# Substitutions in a minibinder against a HEAT repeat protein

The target is a HEAT repeat domain-containing protein from Psychrobacter sp. FDAARGOS_221.

Target sequence: MSNDKLQQKRQMLEAQSEKILAIAEQEEQSSLKCIHLLRVAGGATSETYTAIERRIMQDEDTHGAYHLALMAQSTPDLPIDARQLIELVVAKGNDTQLLSLLKNLPVPPVEMIKQRILANDDPEIIAEMTAYLQSNPEGVGSQGMIGSGQNERIVPLSQGE

Starting binder: MAYLKIIEEKNRIKITYYSEDGDYFSKLIEIDEEEGELFIAYKTSSGNFYFKRFKGSLKELKKKADYYIKKFKDLAKEKNLTPEELYEKLKE

Here is the predicted structure of the unmutated complex.
Amino acid sequence: MSNDKLQQKRQMLEAQSEKILAIAEQEEQSSLKCIHLLRVAGGATSETYTAIERRIMQDEDTHGAYHLALMAQSTPDLPIDARQLIELVVAKGNDTQLLSLLKNLPVPPVEMIKQRILANDDPEIIAEMTAYLQSNPEGVGSQGMIGSGQNERIVPLSQGE
Amino acid sequence: MAYLKIIEEKNRIKITYYSEDGDYFSKLIEIDEEEGELFIAYKTSSGNFYFKRFKGSLKELKKKADYYIKKFKDLAKEKNLTPEELYEKLKE
Repeated sequence: MSNDKLQQKRQMLEAQSEKILAIAEQEEQSSLKCIHLLRVAGGATSETYTAIERRIMQDEDTHGAYHLALMAQSTPDLPIDARQLIELVVAKGNDTQLLSLLKNLPVPPVEMIKQRILANDDPEIIAEMTAYLQSNPEGVGSQGMIGSGQNERIVPLSQGE
Repeated sequence: MAYLKIIEEKNRIKITYYSEDGDYFSKLIEIDEEEGELFIAYKTSSGNFYFKRFKGSLKELKKKADYYIKKFKDLAKEKNLTPEELYEKLKE
């Protein structure tokens, strides 16, 4: 295997990671920004993911936790403890985040989410949850894949006429 | 041959323009319905990053997202642009 090829890949990964890592360390509530930069960049070092997760847990950032947990479920090689992130959302998330978690996780903690939504006592949210569970009696959203409606396509751009 | 790689999900789209030389410009657009936010991120093959968020009603955000998606696709079709030229036209 070529040393130059390995070194180029490592250097690119490190450069991307350095920029995102700086944001995660310097900015409060930056996890969504970092997550979107990760998505557009296509990845980062393990240290960068760990720093983003740490930022989320320190800030109790349920919005970031939800998005990172979904990313970790769809990308199994990531050094992310999705369980810890999901627990944060269940403990401190708003009803909209709880419903989203119920619908989009492959194996959601249905009973815990249900207890939270019932306790919040919002009739519209309870009705939506109830209708969803009746249509999906095992509480299964999609089969373990975030982005199950994802479509990839290539559009050639031959010559400019 | 230059081409677009498009990855589309319910509330997220990633459009990457690849020039014939392998250079690229990638744009990610995502709506967070629960927070009422639109996120836009850019990356070029030269290593530049950019991130912007907009707050608004879901209707306003979907309209804005559709505008940027159409603009990207239309500009990419008009002529063979370099990633840098495409970035300059889309950085508005």

All structures and binding effects here are computed rather than measured, so they may be mistaken.

## p.Leu4Phe/p.Ala41Ser

The parent sequence, meaning the best binder so far, is initially the starting design. Its first-strand Leu4 pairs backbones with target Val155 and rests against Leu157, while fourth-strand Ala41 touches target His36 and Val40. Could you say whether p.Leu4Phe/p.Ala41Ser is likely to hurt the interaction?

Prediction: Yes, it likely hurts badly.

The variant has no reliable bound structure. A bulky ring may crowd the strand pairing, or a hydroxyl may suit the nonpolar Val40 surface poorly.

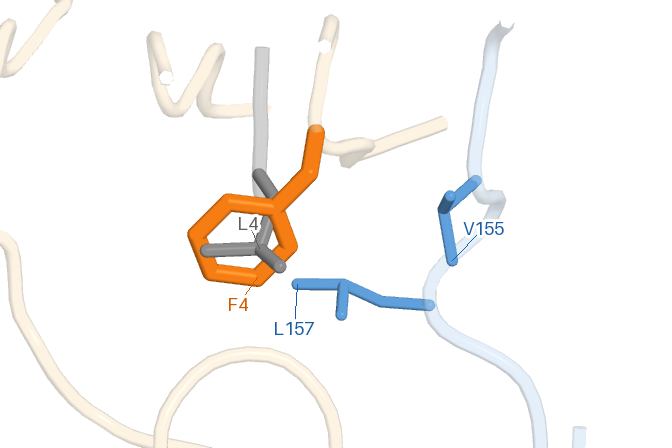
Binder p.Leu4Phe near target Val155 and Leu157, with the old side chain gray, the new one orange and target residues blue. Throughout, dashed lines are the polar contacts of just the one model drawn; a bond that most other predictions lack is treated as absent in the text.

## p.Tyr17Asn/p.Lys43Gln

The binder's second-strand Tyr17 lies against target Leu157. Its fourth-strand Lys43 hydrogen-bonds to target Gln16 and touches Val40 and Ala41. True or false: p.Tyr17Asn/p.Lys43Gln changes binding very little.

Prediction: False; binding deteriorates.

The complex becomes uncertain. Asparagine probably covers Leu157 less well than an aromatic ring, though the glutamine could also contribute.

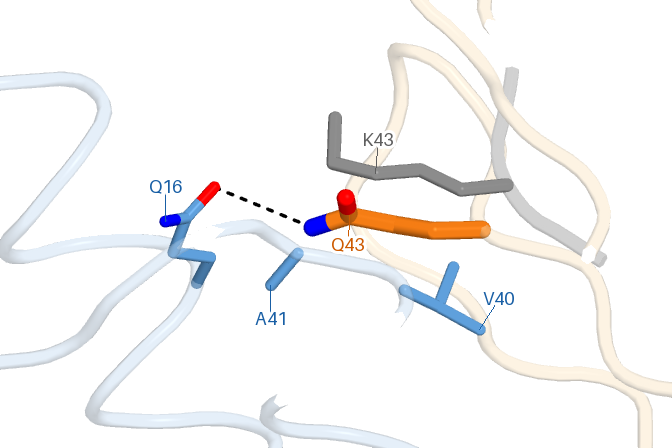
Binder p.Lys43Gln with target Gln16, Val40 and Ala41.

## p.Leu4Ala/p.Glu8Pro

Binder Leu4 and Glu8 share the first strand, making backbone hydrogen bonds to target Val155 and Asn151, respectively. Would p.Leu4Ala/p.Glu8Pro count as affinity-maturing?

Prediction: No, it erodes affinity.

No dependable binding mode emerges. Proline lacks an amide hydrogen and may disrupt strand pairing, while alanine offers less surface to target Leu157.

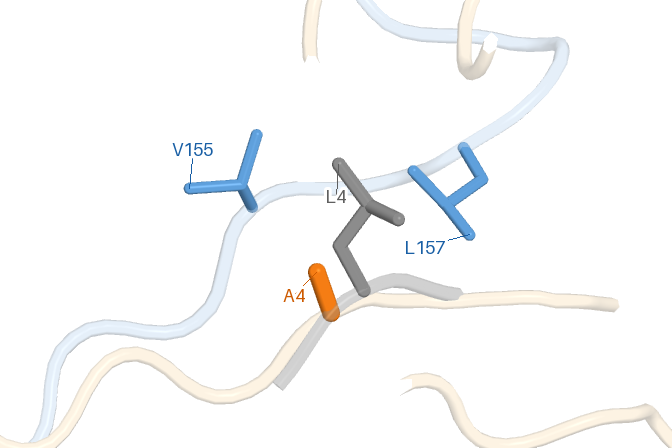
Binder p.Leu4Ala with target Val155 and Leu157.

## p.Lys14Arg/p.Phe49Tyr

The binder's second-strand Lys14 hydrogen-bonds to the backbone of target Arg39 and Val40. Its fifth-strand Phe49 nestles among target Gln16, Lys19, Ile20, Leu37 and Ala41. Hypothetically, would p.Lys14Arg/p.Phe49Tyr make binding worse or better?

Prediction: Worse.

The variant cannot be placed with confidence. Both substitutions look conservative, but a hydroxyl may be costly in a largely nonpolar pocket, and arginine may not reproduce lysine's bonding geometry.

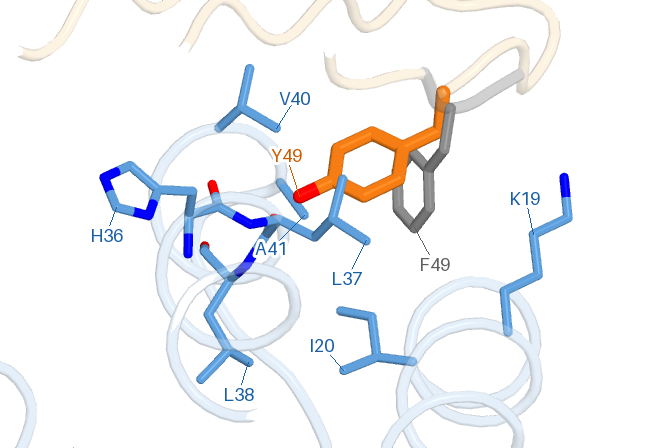
Binder p.Phe49Tyr, overlaid on the parent's pose, near target Lys19, Ile20, Leu37 and Ala41.

## p.Glu35His/p.Phe39Arg

Binder Glu35, in a loop, touches target His63, and fourth-strand Phe39 leans on target Leu32 and His36. Is p.Glu35His/p.Phe39Arg likely to harm the interaction?

Prediction: Yes, it probably does.

The bound arrangement is unresolved. Together the substitutions make the binder more positive, which may be unwelcome near the target's histidines and basic residues.

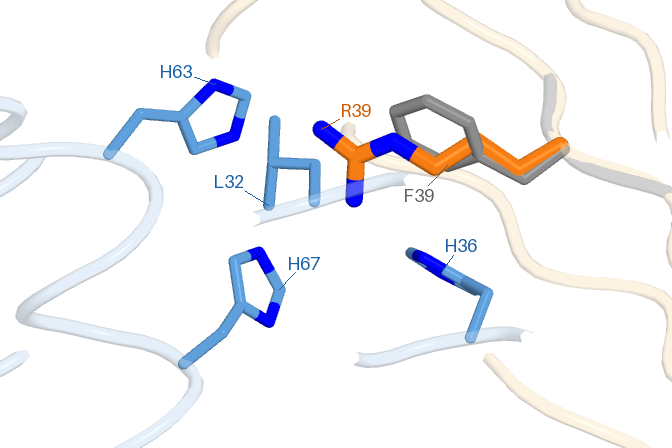
Binder p.Phe39Arg, overlaid on the parent's pose, with target Leu32, His36, His63 and His67.

## p.Glu34Tyr/p.Phe51Tyr

The binder's loop residue Glu34 touches target Thr96, and its fifth-strand Phe51 lies against target Lys33 and His36. True or false: p.Glu34Tyr/p.Phe51Tyr leaves binding about the same.

Prediction: False; binding improves.

Tyr34 reaches target Ser100 as well as Thr96, and Tyr51 keeps the phenylalanine's partners. Broader loop contact may help, as may a hydroxyl among polar neighbors; the two cannot be separated. This variant becomes the parent sequence.

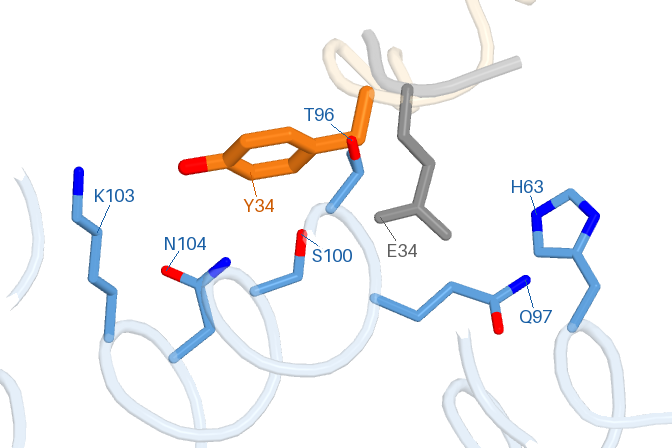
Binder p.Glu34Tyr near target Thr96, Ser100 and Lys103.

## p.Asp32Glu/p.Phe39Leu

The binder's third-strand Asp32 hydrogen-bonds to target His63 and His67, while its Phe39 contacts target Leu32 and His36. Does p.Asp32Glu/p.Phe39Leu mature affinity?

Prediction: No, affinity falls steeply.

There is no trustworthy complex to inspect. The longer acid may overshoot the histidines, or leucine may be a poor replacement for a flat ring beside His36.

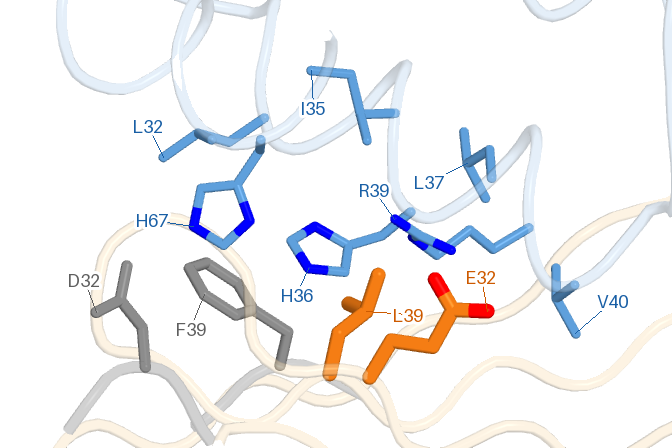
Binder p.Asp32Glu/p.Phe39Leu, overlaid on the parent's pose, near target Leu32, His36 and His67.

## p.Glu9Gly/p.Tyr34Glu

The binder's first-strand Glu9 has no steady target partner, whereas its Tyr34 touches target Thr96 and Ser100. Would p.Glu9Gly/p.Tyr34Glu make a worse binder or a better one?

Prediction: Much worse.

No convincing pose is found. Glutamate already occupied position 34 in the starting design, so suspicion leans toward glycine, whose flexibility can destabilize a strand.

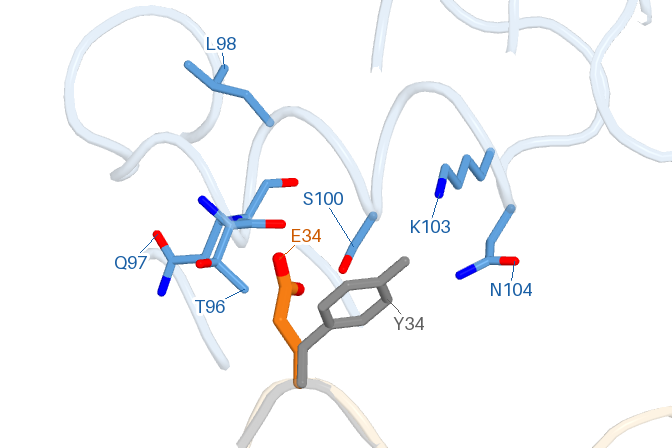
Binder p.Tyr34Glu, overlaid on the parent's pose, near target Thr96, Ser100 and Lys103.

## p.Tyr42Trp/p.Gly47Tyr

The binder's fourth-strand Tyr42 only grazes target Val40, and its fifth-strand Gly47 hydrogen-bonds through the backbone to target Lys19. Would you expect p.Tyr42Trp/p.Gly47Tyr to hurt the interaction?

Prediction: Yes, severely.

The binder's placement becomes unreliable. Glycine permits close approach and unusual backbone angles that tyrosine may not, and tryptophan could strain the binder's own fold.

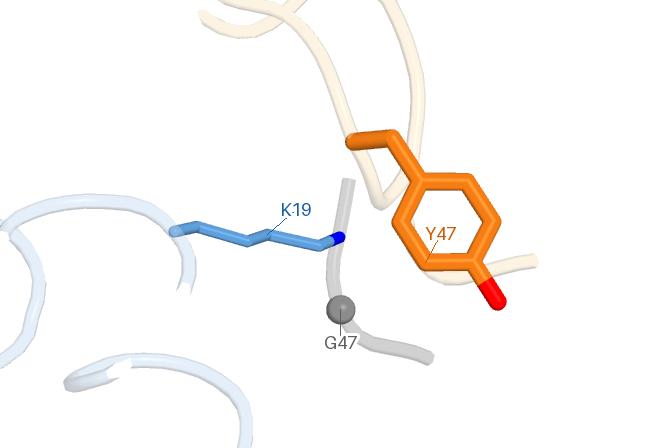
Binder p.Gly47Tyr, overlaid on the parent's pose, with target Lys19.

## p.Ile7Met/p.Lys14Asn

The binder's first-strand Ile7 touches target Glu152, and its Lys14 bonds to the backbone of target Arg39 and Val40. True or false: p.Ile7Met/p.Lys14Asn makes little difference to binding.

Prediction: False; binding weakens.

Met7 adds target Ser148, but Asn14 merely brushes Arg39 and Val40. Elsewhere, binder Ala41 and Tyr51 pick up contacts, while Phe49 loses target Ala41. Asparagine seems too short to keep lysine's hydrogen bonds, which may outweigh the gains.

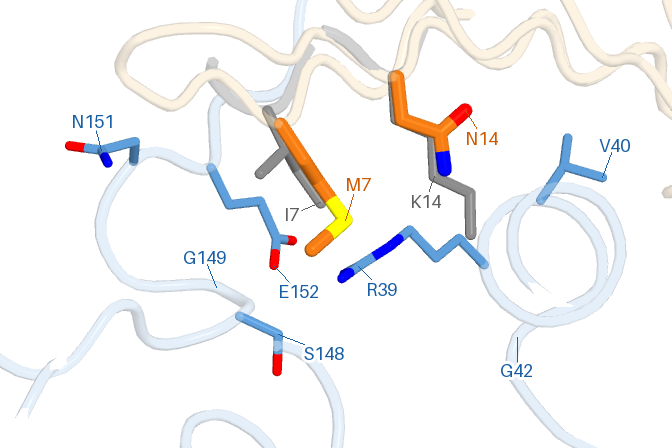
Binder p.Ile7Met/p.Lys14Asn near target Arg39, Val40, Ser148 and Glu152.

## p.Glu8Leu/p.Glu30Gln

Binder Glu8 bonds through its backbone to target Asn151, and third-strand Glu30 hydrogen-bonds to target His36. Would p.Glu8Leu/p.Glu30Gln be considered affinity-maturing?

Prediction: No, it erodes affinity sharply.

The modelled complex is too uncertain to interpret. Both substitutions remove negative charge, which may matter especially at position 30, near target His36 and Arg39.

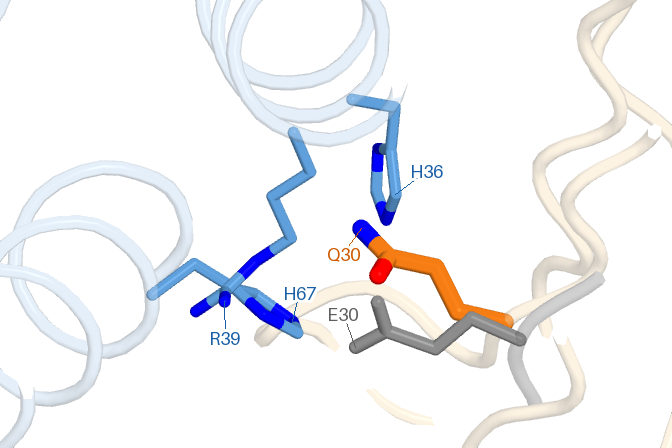
Binder p.Glu30Gln, overlaid on the parent's pose, with target His36, Arg39 and His67.

## p.Ala2Arg/p.Lys43Ala

Binder Ala2, in the N-terminal loop, pairs backbones with target Leu157 and rests against it. Binder Lys43 hydrogen-bonds to target Gln16 and touches Val40 and Ala41. Hypothetically, is p.Ala2Arg/p.Lys43Ala worse or better for binding?

Prediction: Better.

Arg2 preserves the Leu157 contacts, and Ala43 retains only Val40. Binder Tyr24 now bonds to target Gln16, and binder Ala41 touches target His36. Removing lysine may let the sheet settle closer, though arginine could share the credit. Both substitutions enter the parent sequence.

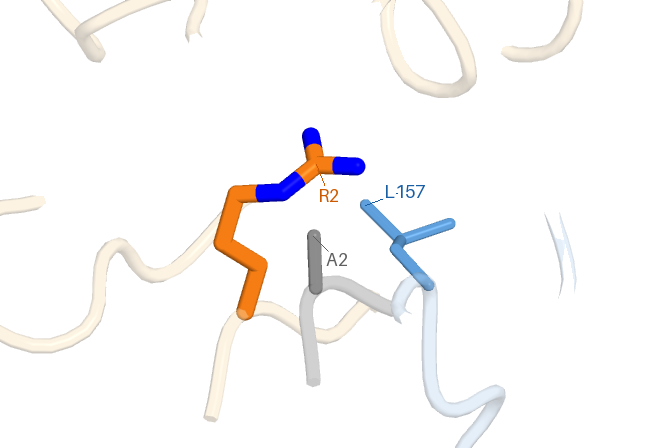
Binder p.Ala2Arg with target Leu157.

## p.Arg12Phe/p.Tyr34Asn

The binder's second-strand Arg12 lies against target Arg39 despite their like charges. Binder Tyr34 touches target Thr96 and Ser100 and, in this parent, hydrogen-bonds to Lys103. Could you say whether p.Arg12Phe/p.Tyr34Asn is likely to hurt?

Prediction: Yes, it likely hurts binding.

Phe12 scarcely reaches Arg39. Asn34 keeps Thr96 and bonds to Ser100 but loses Lys103, and binder Tyr51 loses a hydrogen bond to target His36. These losses may exceed any relief from charge repulsion.

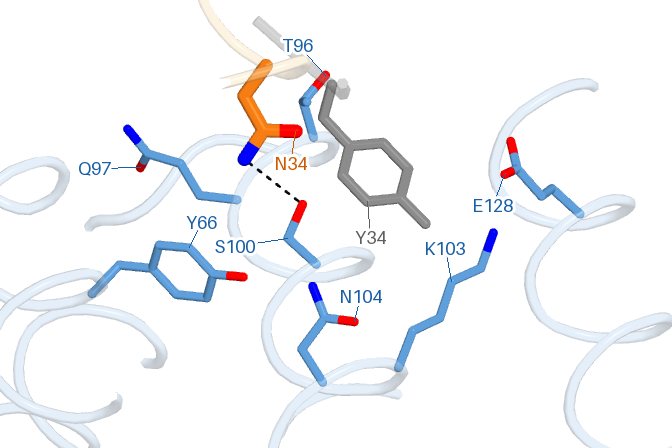
Binder p.Tyr34Asn near target Thr96, Ser100 and Lys103.

## p.Tyr34Glu/p.Phe39His

Binder Tyr34 contacts target Thr96, Ser100 and Lys103, and binder Phe39 leans on target Leu32 and His36. True or false: p.Tyr34Glu/p.Phe39His barely changes binding.

Prediction: False; binding improves.

Glu34 touches Ser100 and forms a salt bridge with Lys103, while His39 stays against His36. Binder Glu35 and Tyr51 take up target Thr96 and Leu32, respectively, although the Asp32 bond to target His63 disappears and the Tyr51 bond to His36 is absent. The charge pair and a more polar ring could both help. Glu34's presence here also suggests that Gly9 caused the earlier decline, though the backgrounds differ. This variant is the new parent sequence.

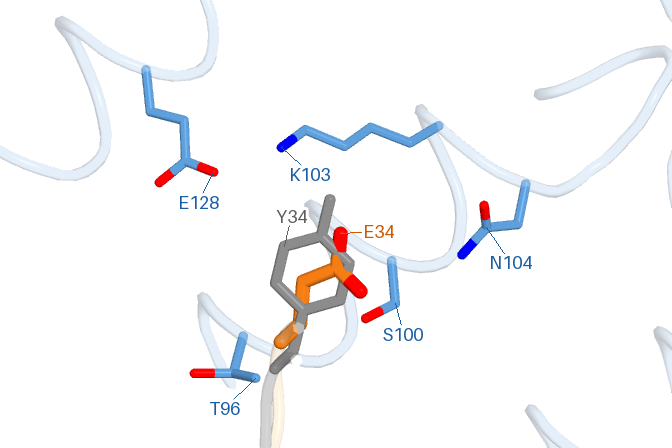
Binder p.Tyr34Glu near target Thr96, Ser100 and Lys103.

## p.Glu30Gln/p.Lys77Phe

Binder Glu30 rests on target His36 and hydrogen-bonds to it, while Lys77, in the binder's helix, touches target Leu157. Is p.Glu30Gln/p.Lys77Phe an affinity-maturing change?

Prediction: No, affinity drops greatly.

Gln30 still touches His36 but loses the hydrogen bond, whereas Phe77 keeps Leu157. That points toward the missing carboxylate, without clearing the phenylalanine.

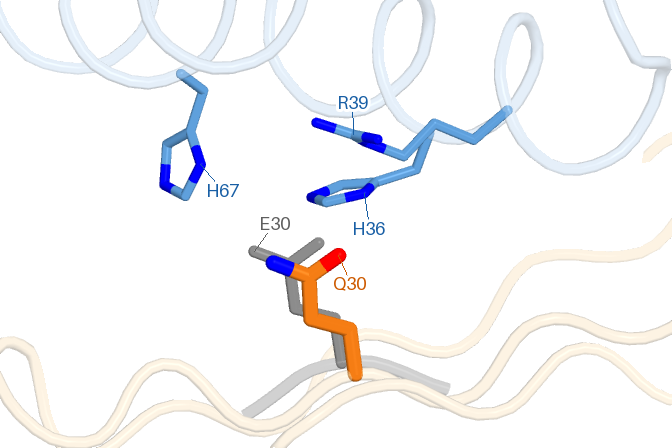
Binder p.Glu30Gln with target His36, Arg39 and His67.

## p.Ile6Met/p.Glu30Met

The binder's first-strand Ile6 pairs backbones with target Arg153 and lies against it, and its Glu30 bonds to target His36. Would p.Ile6Met/p.Glu30Met make binding worse or better?

Prediction: Far worse.

Met6 keeps Arg153 and adds Val155, but Met30 only skims His36 and His67. Binder Lys5 loses its salt bridge to target Glu152 and its contact with Ile154, and Lys14 loses its bond to the target's Val40 backbone. Methionine cannot replace glutamate's polar bond, and losing the branched isoleucine may also loosen the strand.

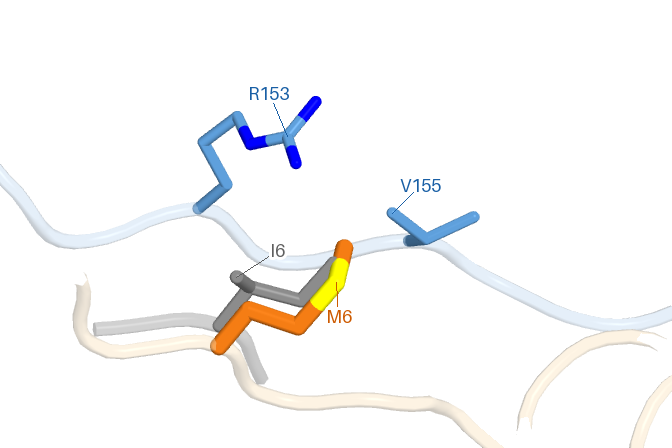
Binder p.Ile6Met with target Arg153 and Val155.

## What this target wants from a binder

The best design carries p.Ala2Arg/p.Phe39His/p.Lys43Ala/p.Phe51Tyr, with position 34 back at glutamate. It is predicted to bind far better than the start, with a confidently modelled interface.

Final binder: MRYLKIIEEKNRIKITYYSEDGDYFSKLIEIDEEEGELHIAYATSSGNFYYKRFKGSLKELKKKADYYIKKFKDLAKEKNLTPEELYEKLKE

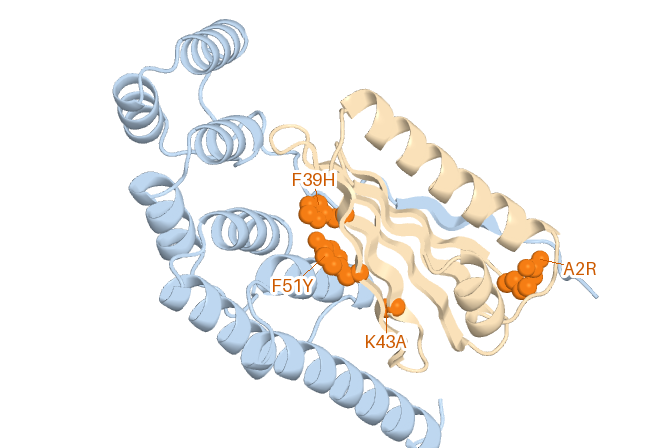
The final complex, with the target pale blue, the binder pale orange and side chains differing from the start as orange spheres.

Because every variant pairs two substitutions, preferences at single positions remain inferences. The predictions favor an intact first strand, with binder residues 2, 4, 6 and 8 pairing with the target backbone from Leu157 to Asn151. Leu4 and Tyr17 supply nonpolar cover for target Leu157.

Against the target's helices, they favor Phe49 in the pocket by Ile20 and Leu37, a long Lys14 reaching the Arg39 and Val40 backbone, small side chains at binder positions 41 and 43, and glycine at 47. The polar rings of binder His39 and Tyr51 suit the surroundings of target His36. Acids serve the histidines and lysine: binder Glu30 meets His36, Asp32 meets His67, and Glu34 meets Lys103.

The predictions argue against proline or glycine in the first strand, added bulk at positions 47 and 49, and arginine or leucine at 39. Most consistently, they favor keeping Glu30, since every variant that replaces it is predicted to bind far worse.